The target was TnpB, an accessory protein of the IS66 family of insertion sequence elements. Its binding site combined an exposed strand edge with a largely hydrophobic surface formed by strands and a neighbouring helix.

The target sequence was: MDSIWLATEPMDMRAGTETALARVVAVFGAAKPHCAYLFANRRANRMKVLVHDGVGIWLAARRLHQGKFHWPGIRHGSEVELDTEQLQALVLGLPWQRVGAAGAITVL

We began with this 79-residue minibinder: GISFEEFLEILLRMKERGVSAEEIVEILQRILRERGVESDVEVELSKEAKNSPFSDFQIFMLAILFYGALEQAKREASQ

Co-folded model of the target and the binder:
């Protein structure tokens, strides 16, 4: 079962793999295999993705040269689940809530 | 230009041919370097991850991150 989870609270982008894993456990309760966990800095111009494969982990850092990632605020809860189309839009620095998301009130 | 689907298929083919996790990441980093955007995606694999095959989900996640960086670079070059 593959899931993509986003933490709404910022993380320090200097965090290495061990710190990021601890943050996943703190926010999501566990780091489950076949799941991806997303974090951004306060400015939302850098993000990190932690992926667990059941045996090991990898941590990717991604940044934007222009614009920012559309990171949901804490009013959306501490964690948000994304589908794959939403993730693709998020990574490009595009609005993603209207992509594949049921219940979004604001549309372009 | 290459579509996301075409990009993903290439990576899945590498996995099927037994290209290691470390080699796939290095190839992707080299492509970013050729575009002058090497720092836009950086990947750290644990020792355990280096020794296990990537799943299709892991390939998909890499494809999203790297394709996104390449598309951003392409758009910025054309502005």
């Amino acid at each position: 079962m593959d899931s993509i989870w986003l933490a709404t609270e910022p993380m320090d982008m200097r965090a290495g793999t061990e710190t990021a894993l601890a943050r996943v456990v703190a926010v999501f309760g566990a780091a489950k295999p076949h799941c991806a966990y997303l974090f951004a800095n306060r400015r939302a111009n850098r993000m990190k993705v932690l992926v667990h494969d059941g045996v090991g982990i990898w941590l990717a850092a991604r940044r934007l040269h222009q614009g920012k990632f559309h990171w949901p605020g804490i009013r959306h809860g501490s964690e948000v689940e994304l589908d794959t189309e939403q993730l693709q839009a998020l990574v490009l620095g595009l609005p993603w809530q209207r992509v594949g998301a049921a219940g979004a009130i604001t549309v372009l | 230009g290459i579509s996301f689907e075409e990009f993903l298929e290439i990576l899945l083919r590498m996995k099927e041919r037994g290209v290691s996790a470390e080699e796939i990441v290095e190839i992707l980093q080299r492509i970013l370097r050729e575009r002058g955007v090497e720092s836009d995606v950086e990947v750290e694999l644990s020792k355990e991850a280096k020794n296990s095959p990537f799943s299709d989900f892991q390939i998909f996640m890499l494809a999203i991150l790297f394709y996104g960086a390449l598309e951003q670079a392409k758009r910025e070059a054309s502005q």

The binder's strand and its flanking loops paired with the target backbone from Ile57 to Arg63, while its third helix laid Phe57, Met61, Ile64 and Leu65 against the hydrophobic surface. Every structure and every shift in binding that follows came from computation, and none was measured.

## Round 1: position 49

Ala49Leu in the binder was expected to raise affinity for the target. In the loop after the binder's strand, alanine had touched only target Gly56. Leucine reached target Ile57 and Trp58, and binder Phe54 also settled against that tryptophan. The larger side chain probably buried more hydrophobic surface. This variant became the incumbent, the design to build on and to beat.

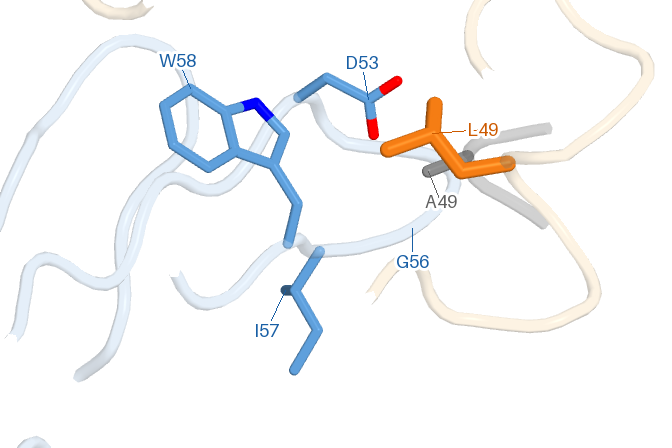
Ala49Leu, with the old side chain in gray, the new one in orange, and target Asp53, Gly56, Ile57 and Trp58 in blue. The close-ups each come from a single predicted structure, whose polar contacts are dashed; the text counts only contacts that most of the models share.

## Round 2: position 39

For Ser39Asp, predicted affinity was similar to the incumbent's. This loop serine had hydrogen-bonded to target Arg63, whereas aspartate, despite its complementary charge, only grazed it. Serine stayed.

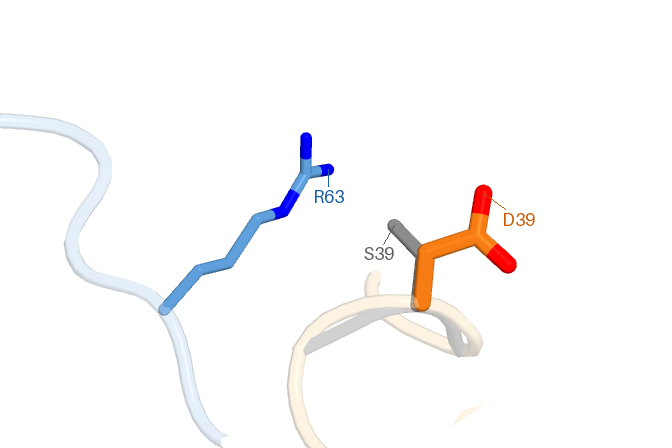
Ser39Asp beside target Arg63.

## Round 3: positions 40 and 57

In terms of modelled binding, Asp40Tyr/Phe57Ser was neither a gain nor a loss. Tyrosine gave up a salt bridge to target Arg63 but kept the backbone hydrogen bond and lay against target Arg63 and His65. Serine abandoned phenylalanine's broad patch, including target His34, Cys35 and Val51, and touched target Met1 instead. Both changes may have been tolerated, or their effects may have cancelled. Neither was kept.

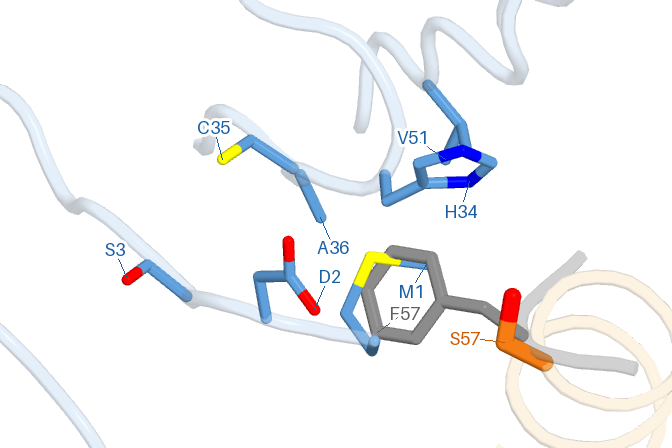
Phe57Ser among target Met1, Asp2, His34, Cys35, Ala36 and Val51.

## Round 4: position 69

With Ala69Trp, affinity was predicted to stay put. From the third helix, alanine had scarcely reached target Arg62, while tryptophan spread across target Met47, Ala60, Ala61, Arg62 and Val91. Binder Glu76 gained a salt bridge to target Arg62, but binder Ser39, Val43 and Phe57 gave up contacts, perhaps offsetting the gains. The incumbent stood.

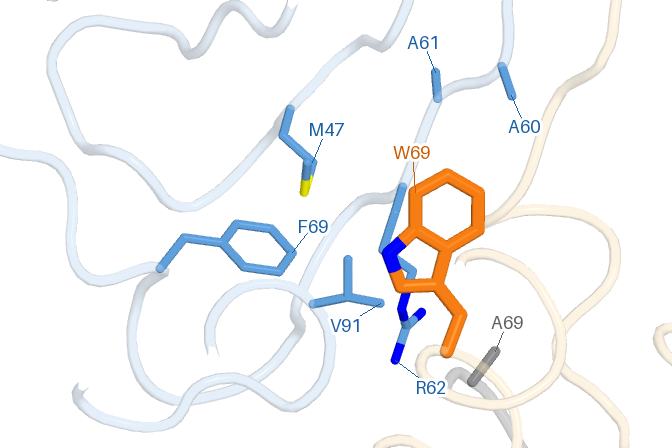
Ala69Trp with target Met47, Ala60, Ala61, Arg62 and Val91.

## Round 5: position 42

The predicted effect of Glu42Val was much weaker binding. Glutamate, in the binder's strand, had paired backbone to backbone with target Ala61. The variant could not be placed reliably on the target, so contacts offered no explanation, and valine ordinarily suits strands well. The change was discarded.

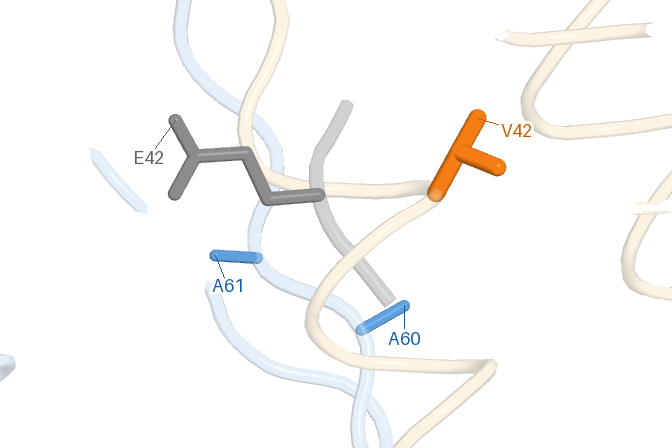
Glu42Val, laid onto the earlier design's pose, near target Ala60 and Ala61.

## Round 6: position 39

Ser39Gln was expected to leave affinity intact. Glutamine rested against target Arg63 where serine had made a hydrogen bond, again suggesting that this bond mattered little. The incumbent was unchanged.

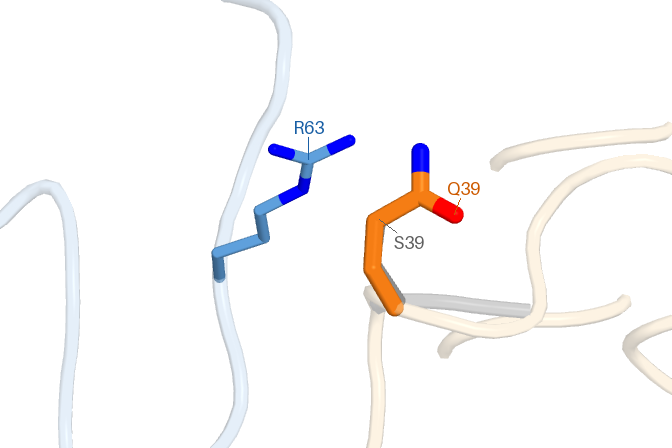
Ser39Gln next to target Arg63.

## Round 7: position 72

For Gln72Val, computed affinity was higher than the incumbent's. Glutamine, on the third helix, had leaned on target Leu64, and valine touched both Leu64 and Leu92. Binder Ala69 also met target Arg62, although binder Glu76 lost its hold on target His65. A compact, nonpolar side chain plausibly suited the space between the leucines better than an amide did. Val72 was carried forward.

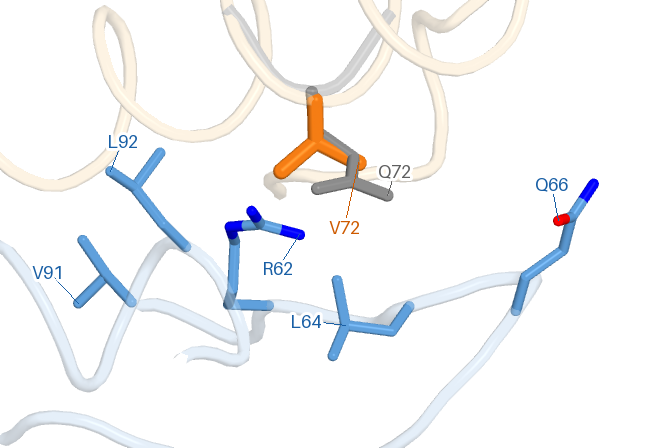
Gln72Val among target Arg62, Leu64, Gln66, Val91 and Leu92.

## Round 8: position 39

In predicted binding, Ser39Asp was neither ahead of nor behind the new incumbent. This time aspartate replaced serine's hydrogen bond with a salt bridge to target Arg63. Exposed charge pairs often barely repay the cost of shedding water, which may have applied here. Serine remained.

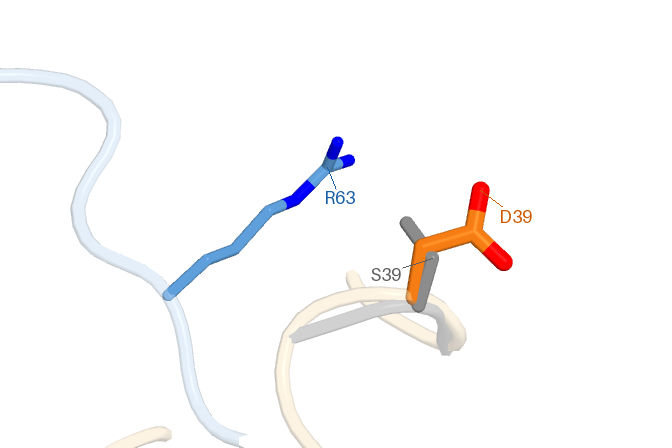
Ser39Asp alongside target Arg63.

## Round 9: position 42

With Glu42Gln, affinity was expected to hold steady. The backbone hydrogen bond to target Ala61 survived, and the negative charge appeared dispensable, so loss of charge alone was unlikely to explain the valine result. The change was not adopted in this round.

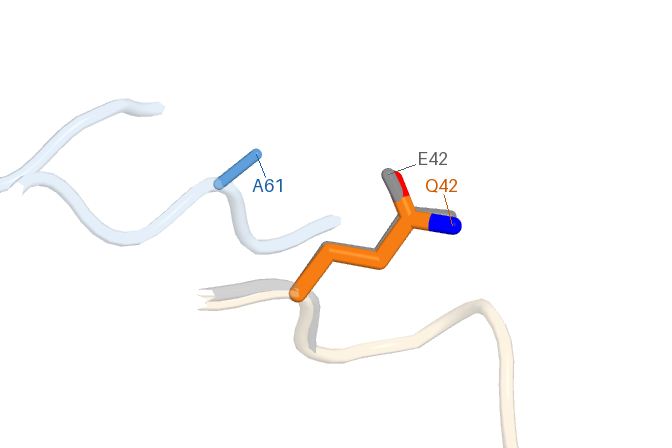
Glu42Gln opposite target Ala61.

## Round 10: positions 65 and 72

The modelled effect of Leu65Met/Val72Tyr was weaker binding. Methionine kept leucine's contact with target Val49 but traded target Trp58 for Met47 and Arg62. Tyrosine still touched target Leu64 and Leu92 and added a hydrogen bond to the backbone of target Gln66, while binder Glu76 lost contact with that residue. Leaving the tryptophan or adding bulk between the leucines could have been responsible. Both helix changes were dropped.

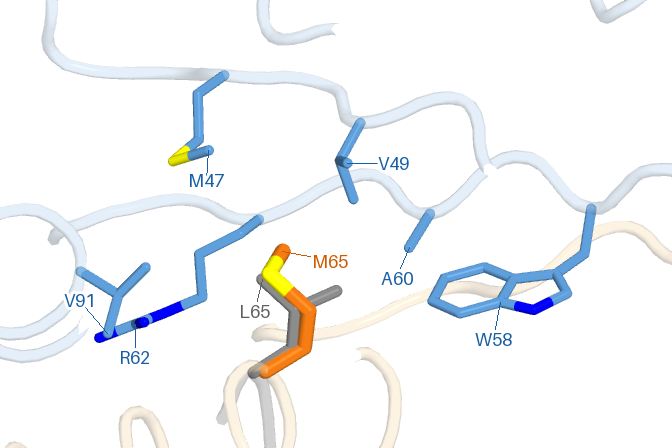
Leu65Met with target Met47, Val49, Trp58 and Arg62.

## Round 11: positions 40 and 64

Asp40Trp/Ile64Leu was expected to preserve affinity. Tryptophan kept the backbone bond to target Arg63 and lay against Arg63 and His65, replacing aspartate's polar interactions with them. Binder Glu76 also regained target His65. On the helix, leucine touched target Leu87, Gln88 and Val91 just as isoleucine had. The incumbent stayed.

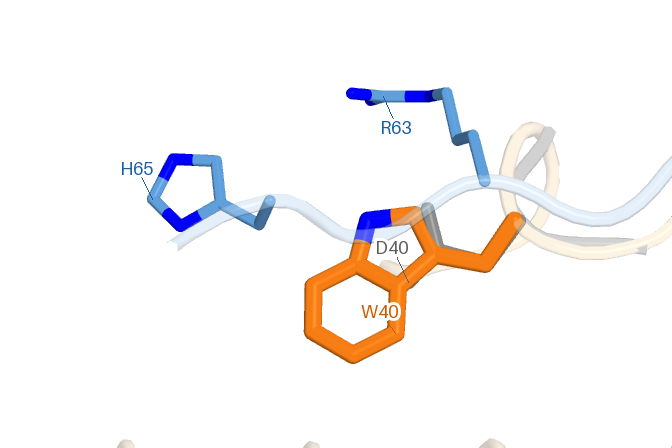
Asp40Trp beside target Arg63 and His65.

## Round 12: position 34

For Glu34Asp, predicted affinity was about level with the incumbent's. Neither side chain made lasting contact with the target from this position in the second helix, and glutamate was retained.

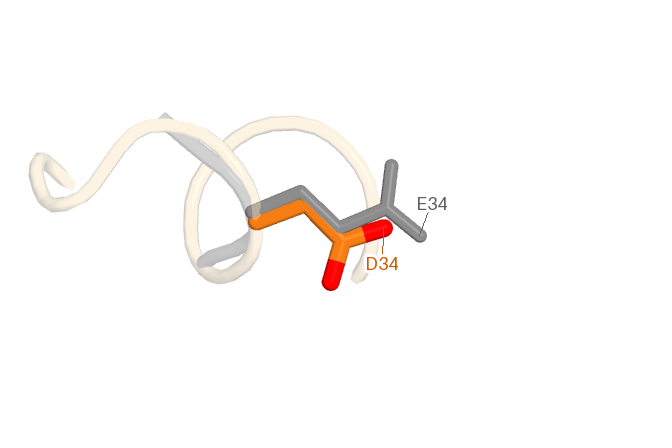
Glu34Asp, with no target residue near enough to be drawn.

## Round 13: positions 76 and 79

In terms of computed binding, Glu76Gln/Gln79Met was a step backward. Binder position 76 still touched target Gln66, while the terminal methionine lost glutamine's faint contact with it. Elsewhere, binder Leu49 let go of target Ile57, binder Phe54 left target Trp58, and binder Arg75 lost its hydrogen bond to the backbone of target Leu92. These indirect losses may have mattered, but could not be assigned to either change. The pair was rejected.

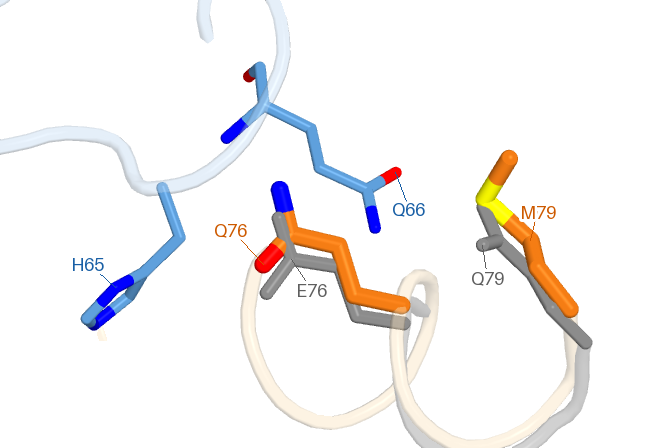
Glu76Gln/Gln79Met near target His65 and Gln66.

## Round 14: position 71

With Glu71Leu, affinity was predicted to remain where it was. Leucine, on the third helix, sat against target Leu92, which glutamate had only brushed. That extra hydrophobic contact apparently added little, and it was not kept.

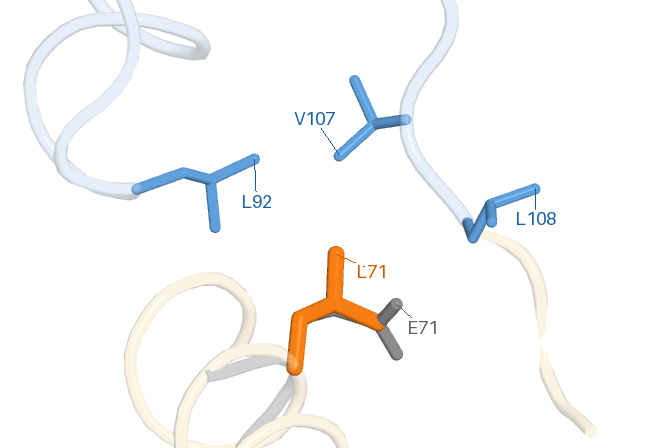
Glu71Leu with target Leu92, Val107 and Leu108.

## Round 15: positions 69 and 75

The expected effect of Ala69Ile/Arg75Ser was far weaker binding. Isoleucine touched target Arg62 as alanine had, but serine lost arginine's hydrogen bond to the backbone of target Leu92. Binder Val72 also left target Leu64 and Leu92, and binder Ile64 left target Val91. The third helix seemed to have loosened, whether through the missing bond, the branched isoleucine or both. The incumbent held.

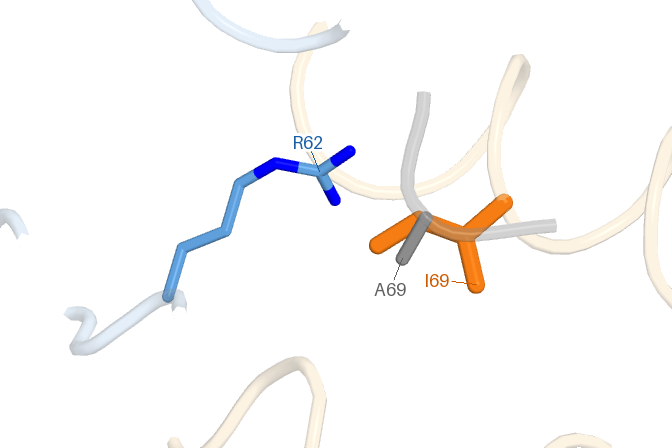
Ala69Ile next to target Arg62.

## Round 16: positions 58 and 79

Gln58Trp/Gln79Leu was expected to lower affinity sharply. Early in the third helix, binder Gln58 had touched target Asp53 and Trp58. The new tryptophan kept the latter contact but exchanged the aspartate for target Val51, and binder Met61 lost target Ile4. The terminal leucine found no stable partner, and binder Glu76 left target Gln66. Crowding at position 58 was a plausible cause, though it was not tested alone. Neither change survived.

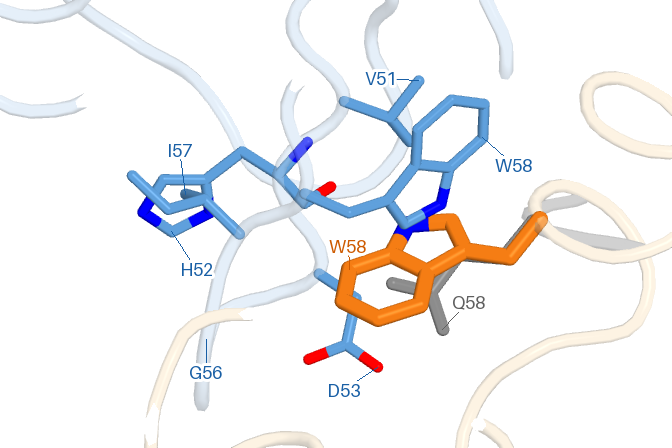
Gln58Trp among target Val51, Asp53 and Trp58.

## Round 17: positions 42 and 58

For Glu42Gln/Gln58Ser, predicted affinity was higher than the incumbent's. Binder Gln42 preserved the backbone pairing with target Ala61. Serine hydrogen-bonded to target Asp53 and Trp58, which glutamine had merely touched. Binder Ser55 also gained hydrogen bonds to target Asp53, and binder Leu49 traded target Ile57 for that aspartate.

Because Glu42Gln alone had been neutral on the same incumbent, serine probably deserved the credit. Its small polar side chain may have let the neighbouring loop draw closer. Both changes were carried forward.

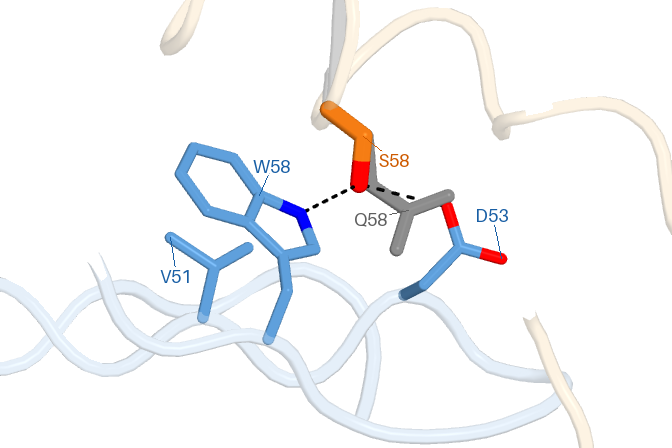
Gln58Ser with target Val51, Asp53 and Trp58.

## Round 18: positions 40 and 46

In modelled binding, Asp40Arg/Ser46Asn brought neither gain nor loss. Arginine replaced the salt bridge with a like charge close to target Arg63, yet kept the backbone bond and lay against target Arg63 and His65. Asparagine preserved serine's hydrogen bonds to target Ile57. Binder Val43, Glu48 and Ala69 shed contacts, but the intact backbone pairing may have counted for more. The pair was not adopted.

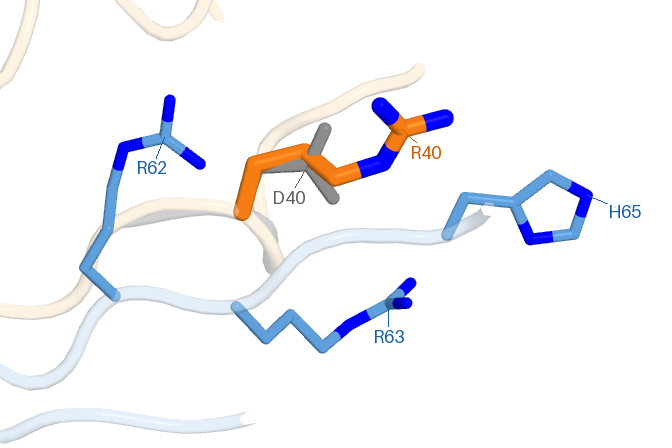
Asp40Arg beside target Arg62, Arg63 and His65.

## Round 19: positions 42 and 49

With Gln42Glu/Leu49Val, affinity was predicted to stay about the same. Glutamate kept the backbone bond to target Ala61. Valine touched target Gly56 and Ile57, where leucine had covered target Asp53, Val55, Gly56 and Trp58, and binder Glu48 lost target Val55. Reaching the tryptophan from position 49 therefore seemed unnecessary in this setting. The incumbent remained.

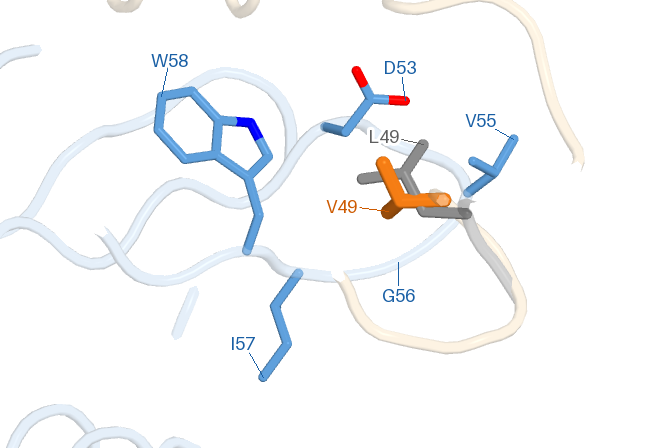
Leu49Val among target Asp53, Val55, Gly56, Ile57 and Trp58.

## What the predictions favored

The best design came from round 17 and carried Glu42Gln/Ala49Leu/Gln58Ser/Gln72Val. Its predicted binding was far better than that of the starting design, and its interface was modelled with confidence.

Its sequence was: GISFEEFLEILLRMKERGVSAEEIVEILQRILRERGVESDVQVELSKELKNSPFSDFSIFMLAILFYGALEVAKREASQ

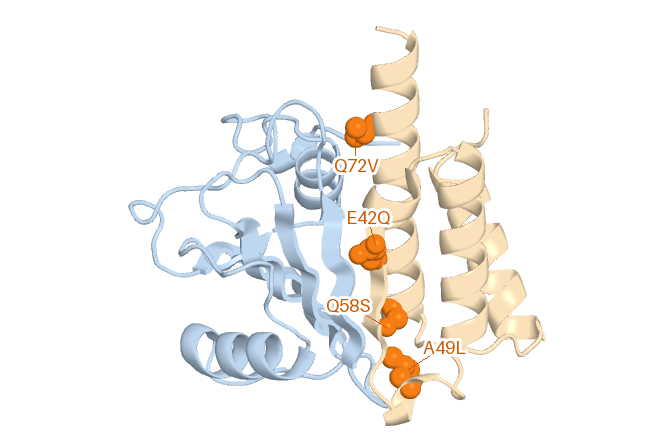
The whole final complex, with the target in pale blue, the binder in pale orange and the side chains that differ from the start as orange spheres.

So what did this target want? The predictions favored a binder whose backbone, at positions 40, 42, 44 and 46, paired with target Arg63, Ala61, Leu59 and Ile57. Side chains at binder positions 39 and 40 could vary widely, with no evident need for a salt bridge, whereas position 42 accepted glutamate or glutamine and fared badly with valine.

Around target Asp53 and Trp58, they favored a hydrophobic residue larger than alanine at binder position 49 and a small hydrogen-bonding residue at 58. Along the helix, binder Met61, Ile64 and Leu65 covered the hydrophobic surface, as did Phe57, although that residue was replaceable in one paired change. Farther along, the favored design had a compact nonpolar side chain at 72, between target Leu64 and Leu92, and binder Arg75 reaching the target backbone.

The predictions argued against large aromatics at binder positions 58 and 72, against Ala69Ile/Arg75Ser and against Glu76Gln/Gln79Met, though all of these warnings came from paired changes. Extra contact alone, as with tryptophan at 69 or leucine at 71, brought no predicted gain. The side chains that helped appeared to match their surroundings in both size and polarity.